Substitutions in a minibinder against non-histone chromosomal protein 6

The target is non-histone chromosomal protein 6, from saccharomyceta.

Target sequence: MPKAAAKSKTTGKVEKRRAKKDPNAPKRGLSAYMFFANEQRENVREENPGVSFGQVGKILGERWKALSDKQRAPYEAKAAADKKRYEDEKQAYNAEADEEESS

Starting binder sequence: DDLIEEMERRFKKAVEILLEAEDDEADEIMEEIEQVFIEKIVKRAKKAKDEEEEREVDRAWLLFEEIQKNLYDILDEKEEAKERAARRRRRQ

The predicted pose of the binder on its target:
């Protein structure tokens, strides 16, 4: 069976604009701090109504540094799982791209 | 001694480090960079004695969140560029 070539005609400068995010490209996993901050940001705002964005950040950072190893462990586990999710999605994404090229 | 200036210098260095990092190292390096920024800002916040120093700390947290967003975007763009280059090599 002949392998059909790629899409014939296209605009010639499309590839330089491909730095724009592909919605199907996997996103890198979040750090443990990011999981903590995302989870706790709403609580900090509710406990401290009217504080500025920077004050919320200060509170989050101080709370993060005050956590014990046991208190940090769930967020580290979430980060590790998200890293594995990213690696699996990256492999699948790349394999899909390779199959398109081979056909 | 200026916290904001130090953070800007560290951000530029972090970009250089992440651009040269291997894919399997990037997450660990990112976490190390974040911990350094958090540590520096928390230390300065503990030493803040007046409203001006507290406002500097507040600005530092805002800058840190902007830096985090930029570093994640840089890593995503780097990965996409590497994949495009890898596909080109496989086509040759």
């Amino acid at each position: 069976m002949p392998k059909a070539a790629a899409k014939s005609k296209t605009t010639g400068k499309v590839e330089k604009r491909r730095a724009k995010k592909d919605p199907n490209a996997p996103k890198r996993g979040l750090s443990a701090y990011m999981f903590f901050a995302n989870e706790q940001r709403e609580n900090v705002r509710e406990e401290n109504p009217g504080v500025s964005f920077g004050q919320v950040g200060k509170i989050l950072g101080e709370r993060w540094k005050a956590l014990s190893d046991k208190q940090r462990a769930p967020y580290e586990a979430k980060a590790a799982a998200d890293k594995k999710r990213y690696e699996d999605e990256k492999q699948a994404y790349n394999a899909e791209a390779d199959e398109e090229e081979s056909s | 001694d200026d916290l904001i200036e130090e953070m800007e210098r560290r951000f530029k260095k972090a970009v250089e480090i992440l651009l040269e990092a291997e894919d399997d190292e990037a997450d660990e390096i990112m976490e190390e960079i974040e911990q350094v920024f958090i540590e520096k800002i928390v230390k300065r916040a503990k030493k803040a004695k007046d409203e001006e120093e507290e406002r500097e700390v507040d600005r530092a947290w805002l800058l840190f969140e902007e830096i985090q967003k930029n570093l994640y975007d840089i890593l995503d763009e780097k990965e996409e560029a590497k994949e495009r280059a890898a596909r080109r090599r496989r086509r040759q």

Nothing here comes from an experiment: all structures and effects on binding are a model's predictions.

1. In the binder's third helix, Arg90 forms a salt bridge with target Asp98, while Arg88 has no stable partner. Should changing arginine 88 to glutamate and arginine 90 to tyrosine be avoided? Yes, predicted binding drops, and the starting design remains the current lead. The variant cannot be placed reliably on the target, so its contacts are unknown. Removing the charge that pairs with Asp98 is a plausible cause, but neither substitution is tested alone.

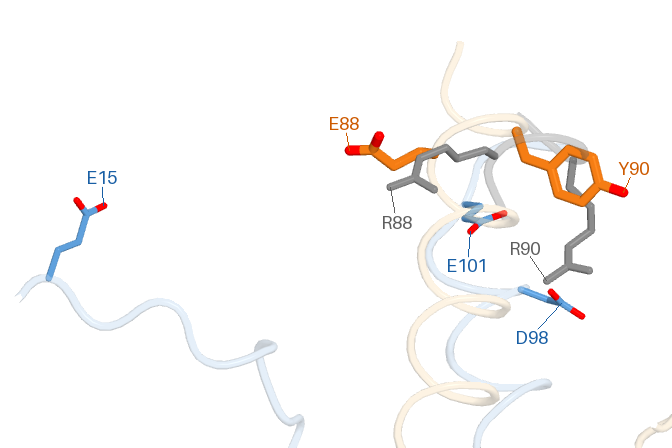
Arginine 88 to glutamate and arginine 90 to tyrosine, with old side chains in gray, new ones in orange, and target Glu15, Asp98 and Glu101 in blue. Throughout, dashed lines are the polar contacts of just the one model drawn; some don't hold up in repeat predictions, and the text doesn't count them.

2. Binder Trp61, in the third helix, lies against target Gly54, Gly57, Lys58 and Gly61. Does the tryptophan 61 to tyrosine variant bind more tightly than the current lead in the model? No, binding is essentially unchanged, and tryptophan stays. Tyr61 still rests on Gly57 and adds a hydrogen bond to target Tyr33, which may make up for covering less of this glycine-rich helix.

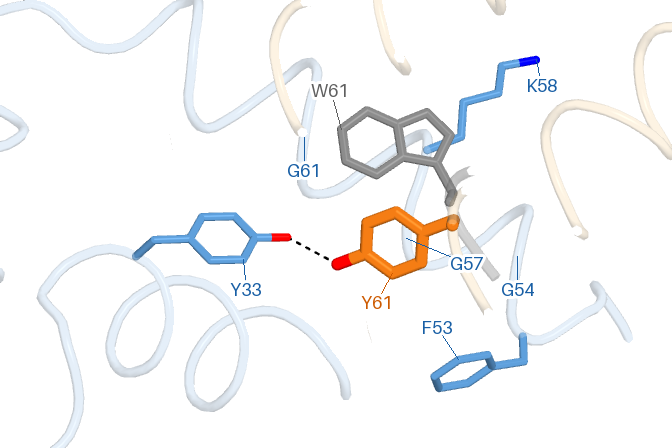
Tryptophan 61 to tyrosine, beside target Tyr33, Gly54, Gly57, Lys58 and Gly61.

3. Farther along the third helix, binder Glu83 touches target Asn94, and binder Arg84 grazes target Ala19. What is the predicted outcome of changing glutamate 83 to methionine and arginine 84 to glutamate? A large improvement, and both are carried forward. Met83 settles against target Pro26 and Tyr93, while Glu84 only brushes Tyr93. Binder Arg87 also gains contact with Tyr93, and binder Tyr72 with target Arg28. A flexible, nonpolar methionine probably suits the proline and tyrosine rings, although this round does not isolate its effect.

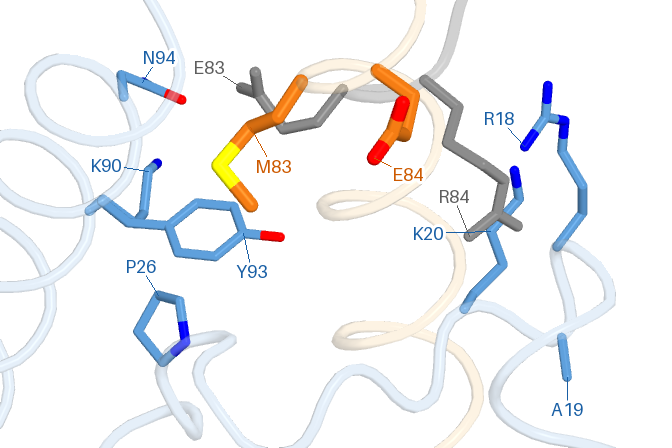
Glutamate 83 to methionine and arginine 84 to glutamate, with target Ala19, Pro26, Tyr93 and Asn94.

4. Gln35, in the binder's second helix, has no lasting target contact, and Leu62, in the third, leans on target Phe53. Is it true that changing glutamine 35 to glutamate and leucine 62 to valine would leave binding unaffected? No, binding is predicted to rise, and this becomes the current lead. Glu35 hydrogen bonds to target Trp64 and forms salt bridges with target Lys65 and Arg72, while Val62 keeps the Phe53 contact. Pairing an acid with this basic patch is a likely reason, though the valine may contribute.

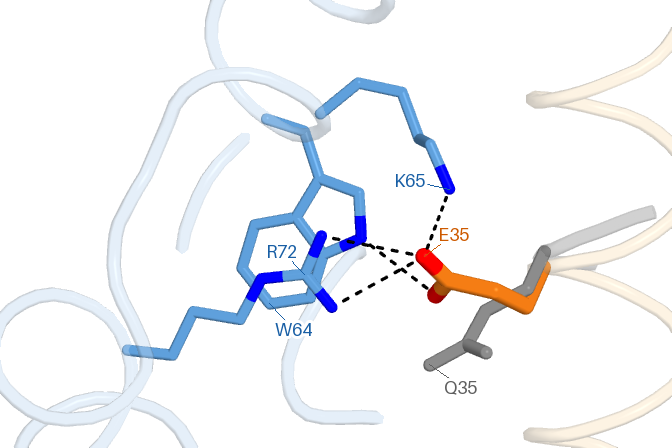
Glutamine 35 to glutamate, with target Trp64, Lys65 and Arg72.

5. Binder Glu79, in the third helix, lies against target Lys90 in a salt bridge. Does changing glutamate 79 to serine compromise predicted binding? No, it matches the current lead, which is kept. Ser79 hydrogen bonds to target Tyr86 instead, so one polar interaction seems to stand in for another.

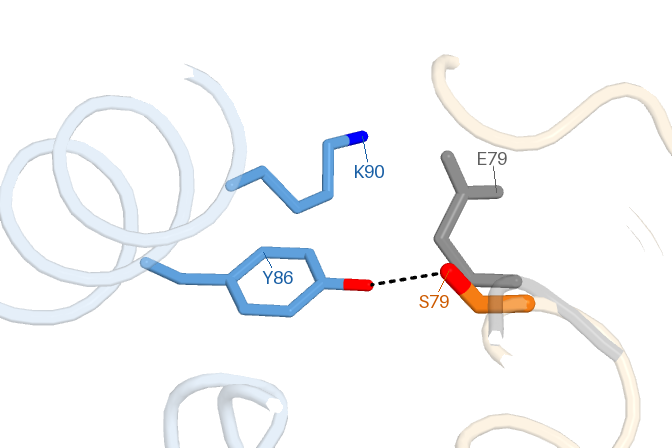
Glutamate 79 to serine, with target Tyr86 and Lys90.

6. Binder Glu65, also in the third helix, pairs with target Arg41 and rests against target Phe53. Is the glutamate 65 to glycine variant expected to bind worse? Yes, far worse, and it is dropped. With no side chain, Gly65 holds neither partner. That loss probably explains the result, and glycine may also loosen the helix.

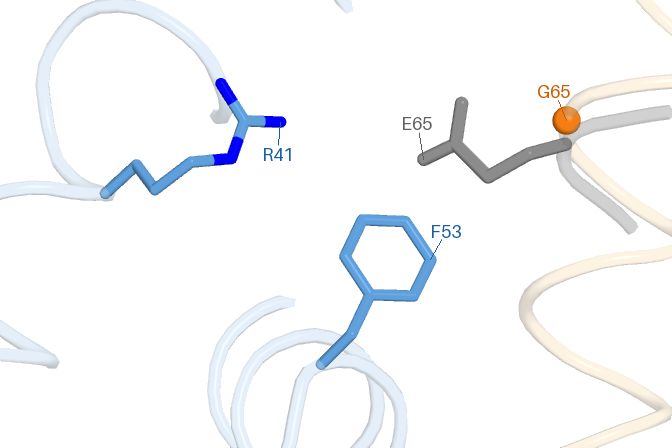
Glutamate 65 to glycine, with target Arg41 and Phe53.

7. Binder Glu84 makes no consistent contact with the target in the current lead. Should changing glutamate 84 to arginine be avoided? Not necessarily; it is predicted to be neutral, and it is not adopted in this round. Arg84 finds no stable partner either, which may be why reversing the charge matters so little.

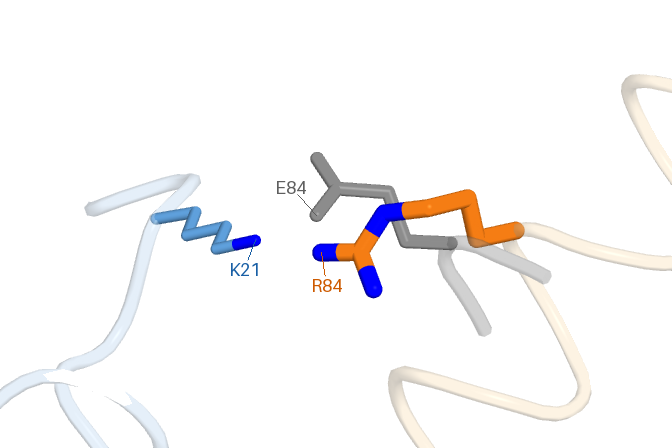
Glutamate 84 to arginine, with target Lys21.

8. Binder Glu35 engages target Trp64, Lys65 and Arg72, and binder Trp61 covers the glycine-rich helix. Binder Gln68 skims target Tyr33 and Met34, and binder Met83 touches target Tyr93. Is binding predicted to tighten on changing glutamate 35 to tryptophan, tryptophan 61 to glutamine, glutamine 68 to aspartate and methionine 83 to tyrosine? No; it is much weaker in the model, and none is kept. No trustworthy arrangement of the complex emerges. Losing charge pairing and a broad aromatic surface together could be responsible, but no single substitution can be blamed.

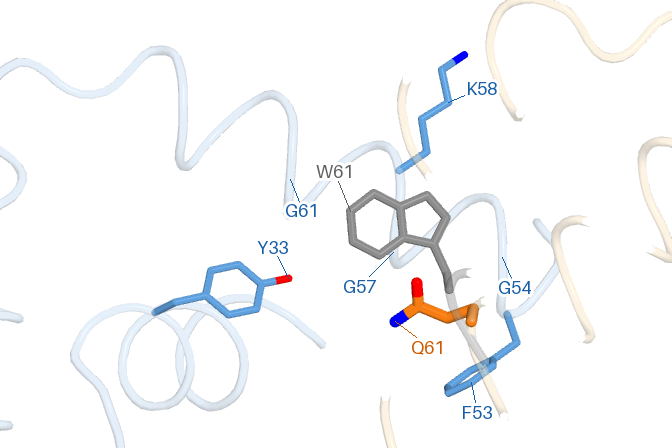
Tryptophan 61 to glutamine, with target Tyr33, Phe53, Gly54, Gly57, Lys58 and Gly61.

9. Glu8 and Lys13, in the binder's first helix, lack stable target contacts, as does its Glu84. Its second-helix Ala45 touches target Lys58. What is the computed outcome of changing glutamate 8 to phenylalanine, lysine 13 to arginine, alanine 45 to serine and glutamate 84 to arginine? An improvement, and all four enter the current lead. Phe8 and Arg13 stay out of the interface, and Ser45 only grazes target Lys58 and Glu62. Arg84 now touches target Ala19 and hydrogen bonds to the backbone of target Lys20. This may help, but the same substitution alone is neutral in round 7, so the source of the gain is unclear.

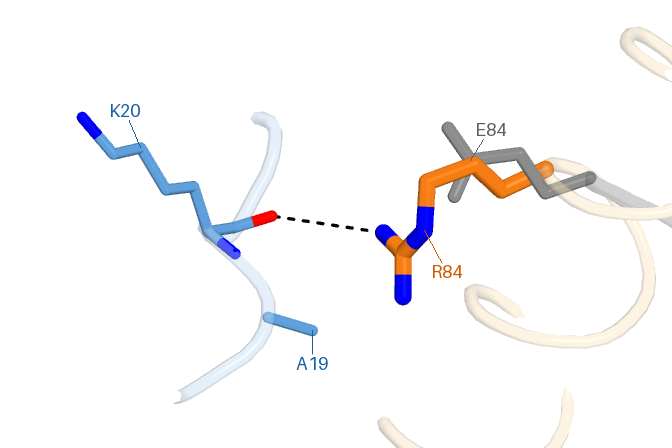
Glutamate 84 to arginine, with target Ala19 and Lys20.

10. Binder Glu39, in the second helix, just reaches target Lys65. Is it true that changing glutamate 39 to aspartate would leave predicted binding unaffected? Yes, essentially unaffected, and glutamate stays. The shorter Asp39 forms a salt bridge with Lys65. That lysine may already be well served by nearby acids and water, leaving little to gain.

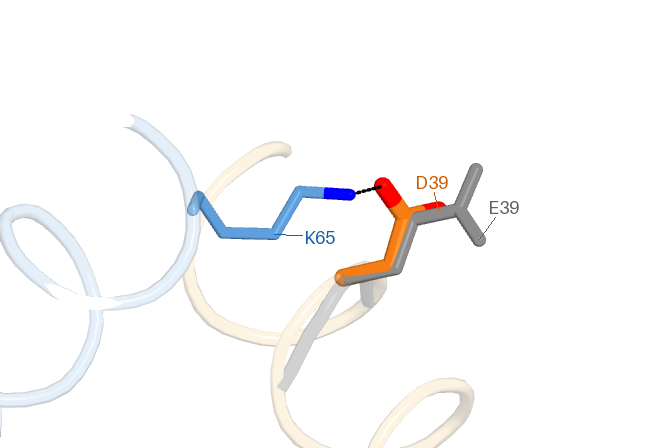
Glutamate 39 to aspartate, with target Lys65.

11. Binder Glu80, in the third helix, touches target Lys21 and Ala25 and hydrogen bonds to the backbone of target Asp22. Does changing glutamate 80 to leucine compromise modelled binding? No, it about equals the current lead, which stands. Leu80 sits against target Ala25 and Tyr93, so nonpolar contact plausibly offsets the lost hydrogen bond.

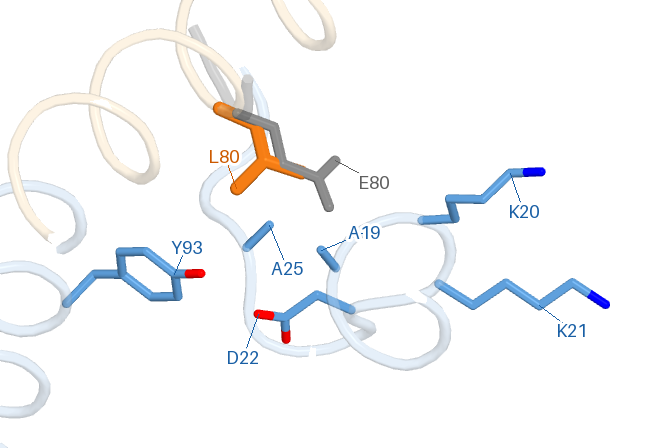
Glutamate 80 to leucine, with target Lys21, Asp22, Ala25 and Tyr93.

12. Binder Glu35 at this stage bonds with target Trp64 and Arg72, and Asp58, in the binder's third helix, touches target Gly54. Is a variant changing glutamate 35 to leucine and aspartate 58 to arginine expected to bind worse? Yes, worse, and it is set aside. Leu35 has no lasting contact, while Arg58 lies along target Gly54 and Gln55. Losing the polar bonds of Glu35 is a likely cost, in keeping with round 4, but the arginine could share the blame.

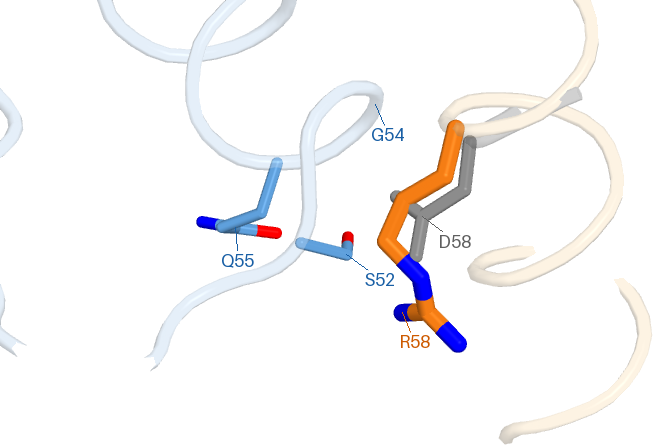
Aspartate 58 to arginine, with target Ser52, Gly54 and Gln55.

13. Binder Ile38, in the second helix, nestles among target Tyr33, Gly61, Trp64 and Lys65, while binder Glu80 meets target Lys21, Asp22 and Ala25. Should changing isoleucine 38 to histidine and glutamate 80 to aspartate be avoided? Yes, predicted binding drops sharply, and neither is kept. The complex is too uncertain to show new contacts. A polar histidine may fit poorly in this largely hydrophobic site, though the shorter acid at position 80 cannot be ruled out.

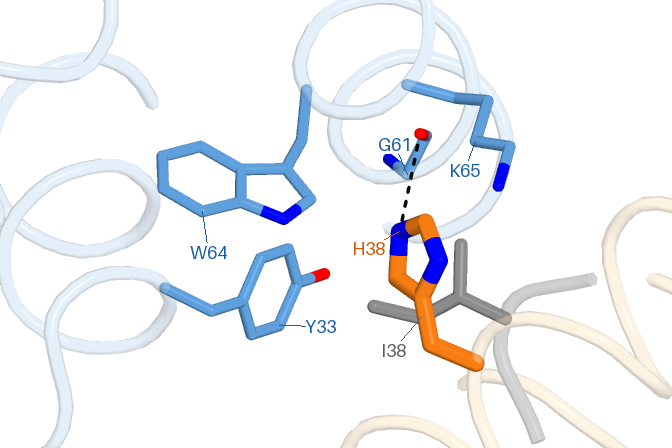
Isoleucine 38 to histidine, with target Tyr33, Gly61, Trp64 and Lys65.

14. Binder Asp27, in the second helix, forms salt bridges with target Arg28 and Lys83. Does the aspartate 27 to tryptophan variant bind more tightly than the current lead? No; predicted binding is weaker, and aspartate stays. Trp27 spreads over target Gly29, Leu30, Ser31, Ala79 and Lys83. The wider contact apparently fails to repay the lost charge pairing in this basic region.

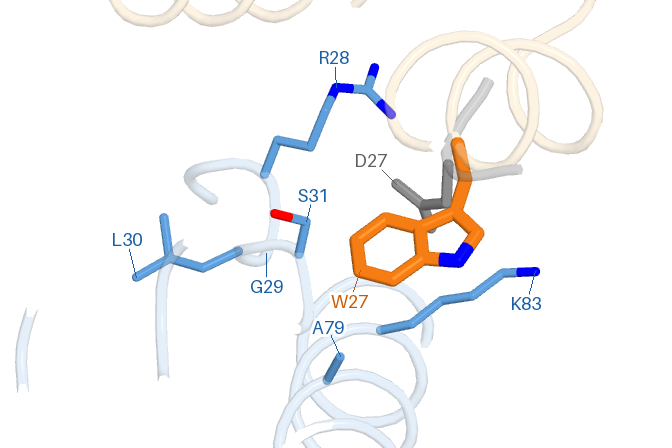
Aspartate 27 to tryptophan, with target Arg28, Gly29, Leu30, Ser31, Ala79 and Lys83.

15. Binder Glu35 bonds with target Trp64 and Arg72. In the binder's third helix, Leu75 touches target Arg28, Arg84 meets target Ala19 and Lys20, and Arg87 meets target Tyr93 and Ala97. What is the predicted outcome of changing glutamate 35 to lysine, leucine 75 to aspartate, arginine 84 to lysine and arginine 87 to alanine? A large reduction, so the current lead stands. Lys35 and Lys84 have no stable partners, and Ala87 scarcely reaches Ala97. Asp75 gains a salt bridge to Arg28, but binder Asp23 loses its own. The losses probably add up, and the target's basic patch may repel Lys35.

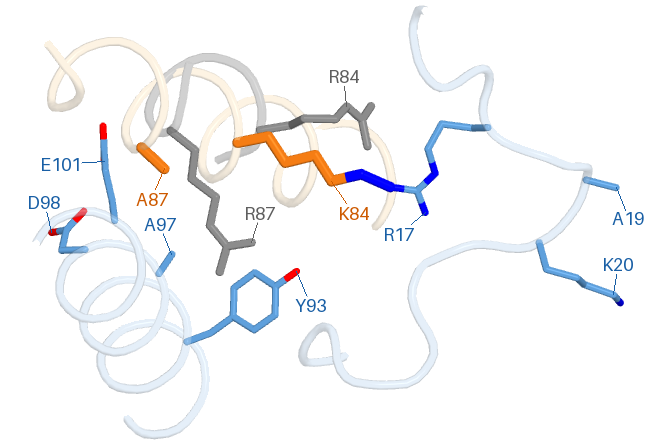
Arginine 84 to lysine and arginine 87 to alanine, with target Ala19, Lys20, Tyr93 and Ala97.

16. Binder Asp23, in the second helix, pairs with target Arg28 and Lys90 and hydrogen bonds to target Tyr86. Binder Ile38 fills the site beside target Tyr33 and Trp64. Is it true that changing aspartate 23 to tryptophan and isoleucine 38 to leucine would leave binding unaffected? No, computed binding falls steeply, and both are discarded. Trp23 only skims target Glu87 and Lys90, and Leu38 retains just Tyr33. Binder Glu35 and Glu65 lose polar bonds too, suggesting that the missing charge, the altered branching or both disturb the wider fit.

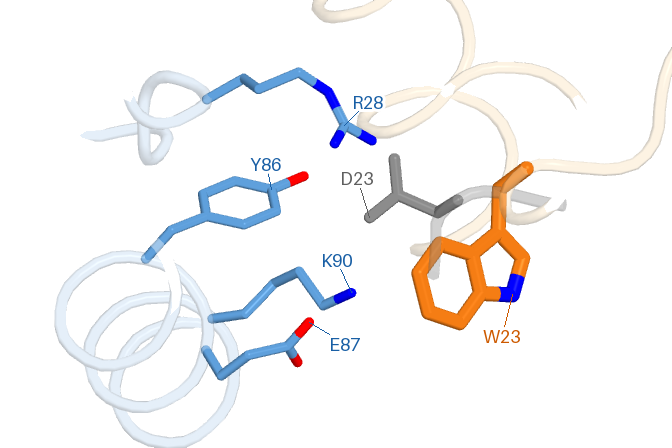
Aspartate 23 to tryptophan, with target Arg28, Tyr86, Glu87 and Lys90.

17. Binder Ile41, in the second helix, has no regular contact with the target. Does changing isoleucine 41 to leucine compromise predicted binding? No, it is an improvement and becomes the current lead. Leu41 also stays off the target, so its own contacts do not explain the gain. Elsewhere, binder Ser45 settles on target Lys58 and binder Asp58 hydrogen bonds to target Ser52, although binder Asp23 comes near the like-charged target Glu87. Leucine may subtly adjust how the binder's helices sit together.

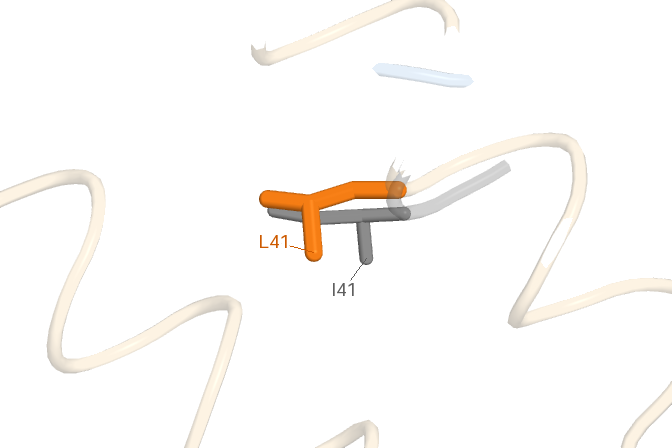
Isoleucine 41 to leucine, with no target residue near enough to show.

18. Binder Asp58 contacts target Ser52 and Gly54, next to where binder Trp61 covers the glycine-rich helix. Is a variant changing aspartate 58 to tyrosine and tryptophan 61 to aspartate expected to bind worse? Yes, much worse, and it is not kept. Tyr58 rests on target Phe53 and Gly54, while Asp61 reaches only target Gly57. A small acid is probably a poor replacement for a broad ring here, though the lost Ser52 hydrogen bond may also count.

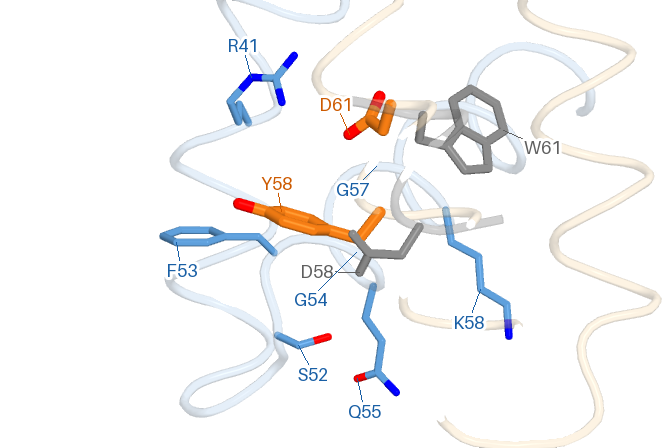
Aspartate 58 to tyrosine and tryptophan 61 to aspartate, with target Ser52, Phe53, Gly54, Gly57 and Lys58.

19. Binder Val42, in the second helix, touches target Glu62, and binder Trp61 spans target Gly54, Gly57, Lys58 and Gly61. Should changing valine 42 to asparagine and tryptophan 61 to leucine be avoided? Yes, predicted binding drops a long way, and the current lead stays. Asn42 hydrogen bonds to the backbone of target Gly61, which Leu61 fails to reach. Binder Phe64 and Tyr72 also lose contact with target Tyr33 and Met34, respectively. Since tyrosine is tolerated in round 2, binder position 61 may need a flat ring, but the asparagine's effect cannot be separated.

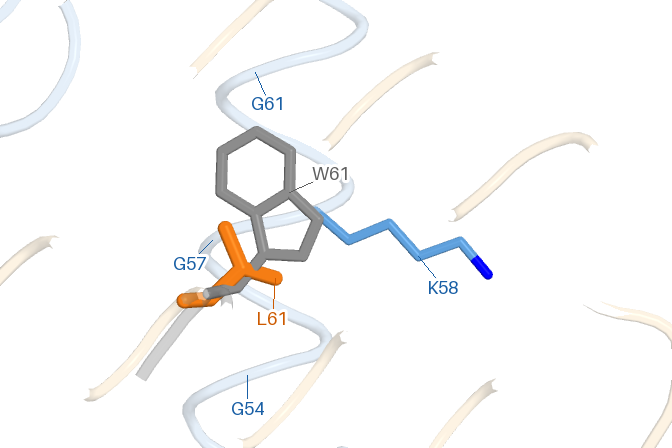
Tryptophan 61 to leucine, with target Gly54, Gly57, Lys58 and Gly61.

The best design overall comes from round 17 and is predicted to bind far better than the start, with a confidently modelled interface. It carries Phe8, Arg13, Glu35, Leu41, Ser45, Val62 and Met83, and position 84 is back to arginine.

Final binder sequence: DDLIEEMFRRFKRAVEILLEAEDDEADEIMEEIEEVFIEKLVKRSKKAKDEEEEREVDRAWVLFEEIQKNLYDILDEKEEAKMRAARRRRRQ

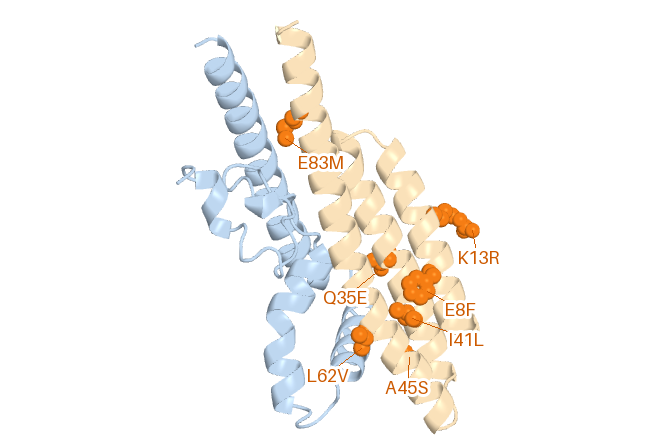
The whole final complex, with the target in pale blue, the binder in pale orange and side chains that differ from the start as orange spheres.

The predictions favor a binder whose second and third helices meet the target's basic residues with acids. Binder Asp23 and Asp27 serve the target's Arg28, Lys83 and Lys90, binder Glu35 its Lys65 and Arg72, and binder Glu65 its Arg41. At the target's acidic end the pattern reverses, with binder Arg90 and Arg91 facing target Asp98 and Glu101.

Among these charges, the predictions favor an aromatic ring at binder position 61 over the target's glycines, isoleucine at 38 beside target Tyr33 and Trp64, and methionine at 83 against target Pro26 and Tyr93, though much of this evidence comes from combined substitutions. Leucine is favored at binder position 41, off the interface, while 39, 79, 80 and 84 tolerate the single substitutions tried. The predictions argue against trading paired acids for glycine or tryptophan, removing the acid at 35 or the ring at 61, and assuming that more contact means tighter binding.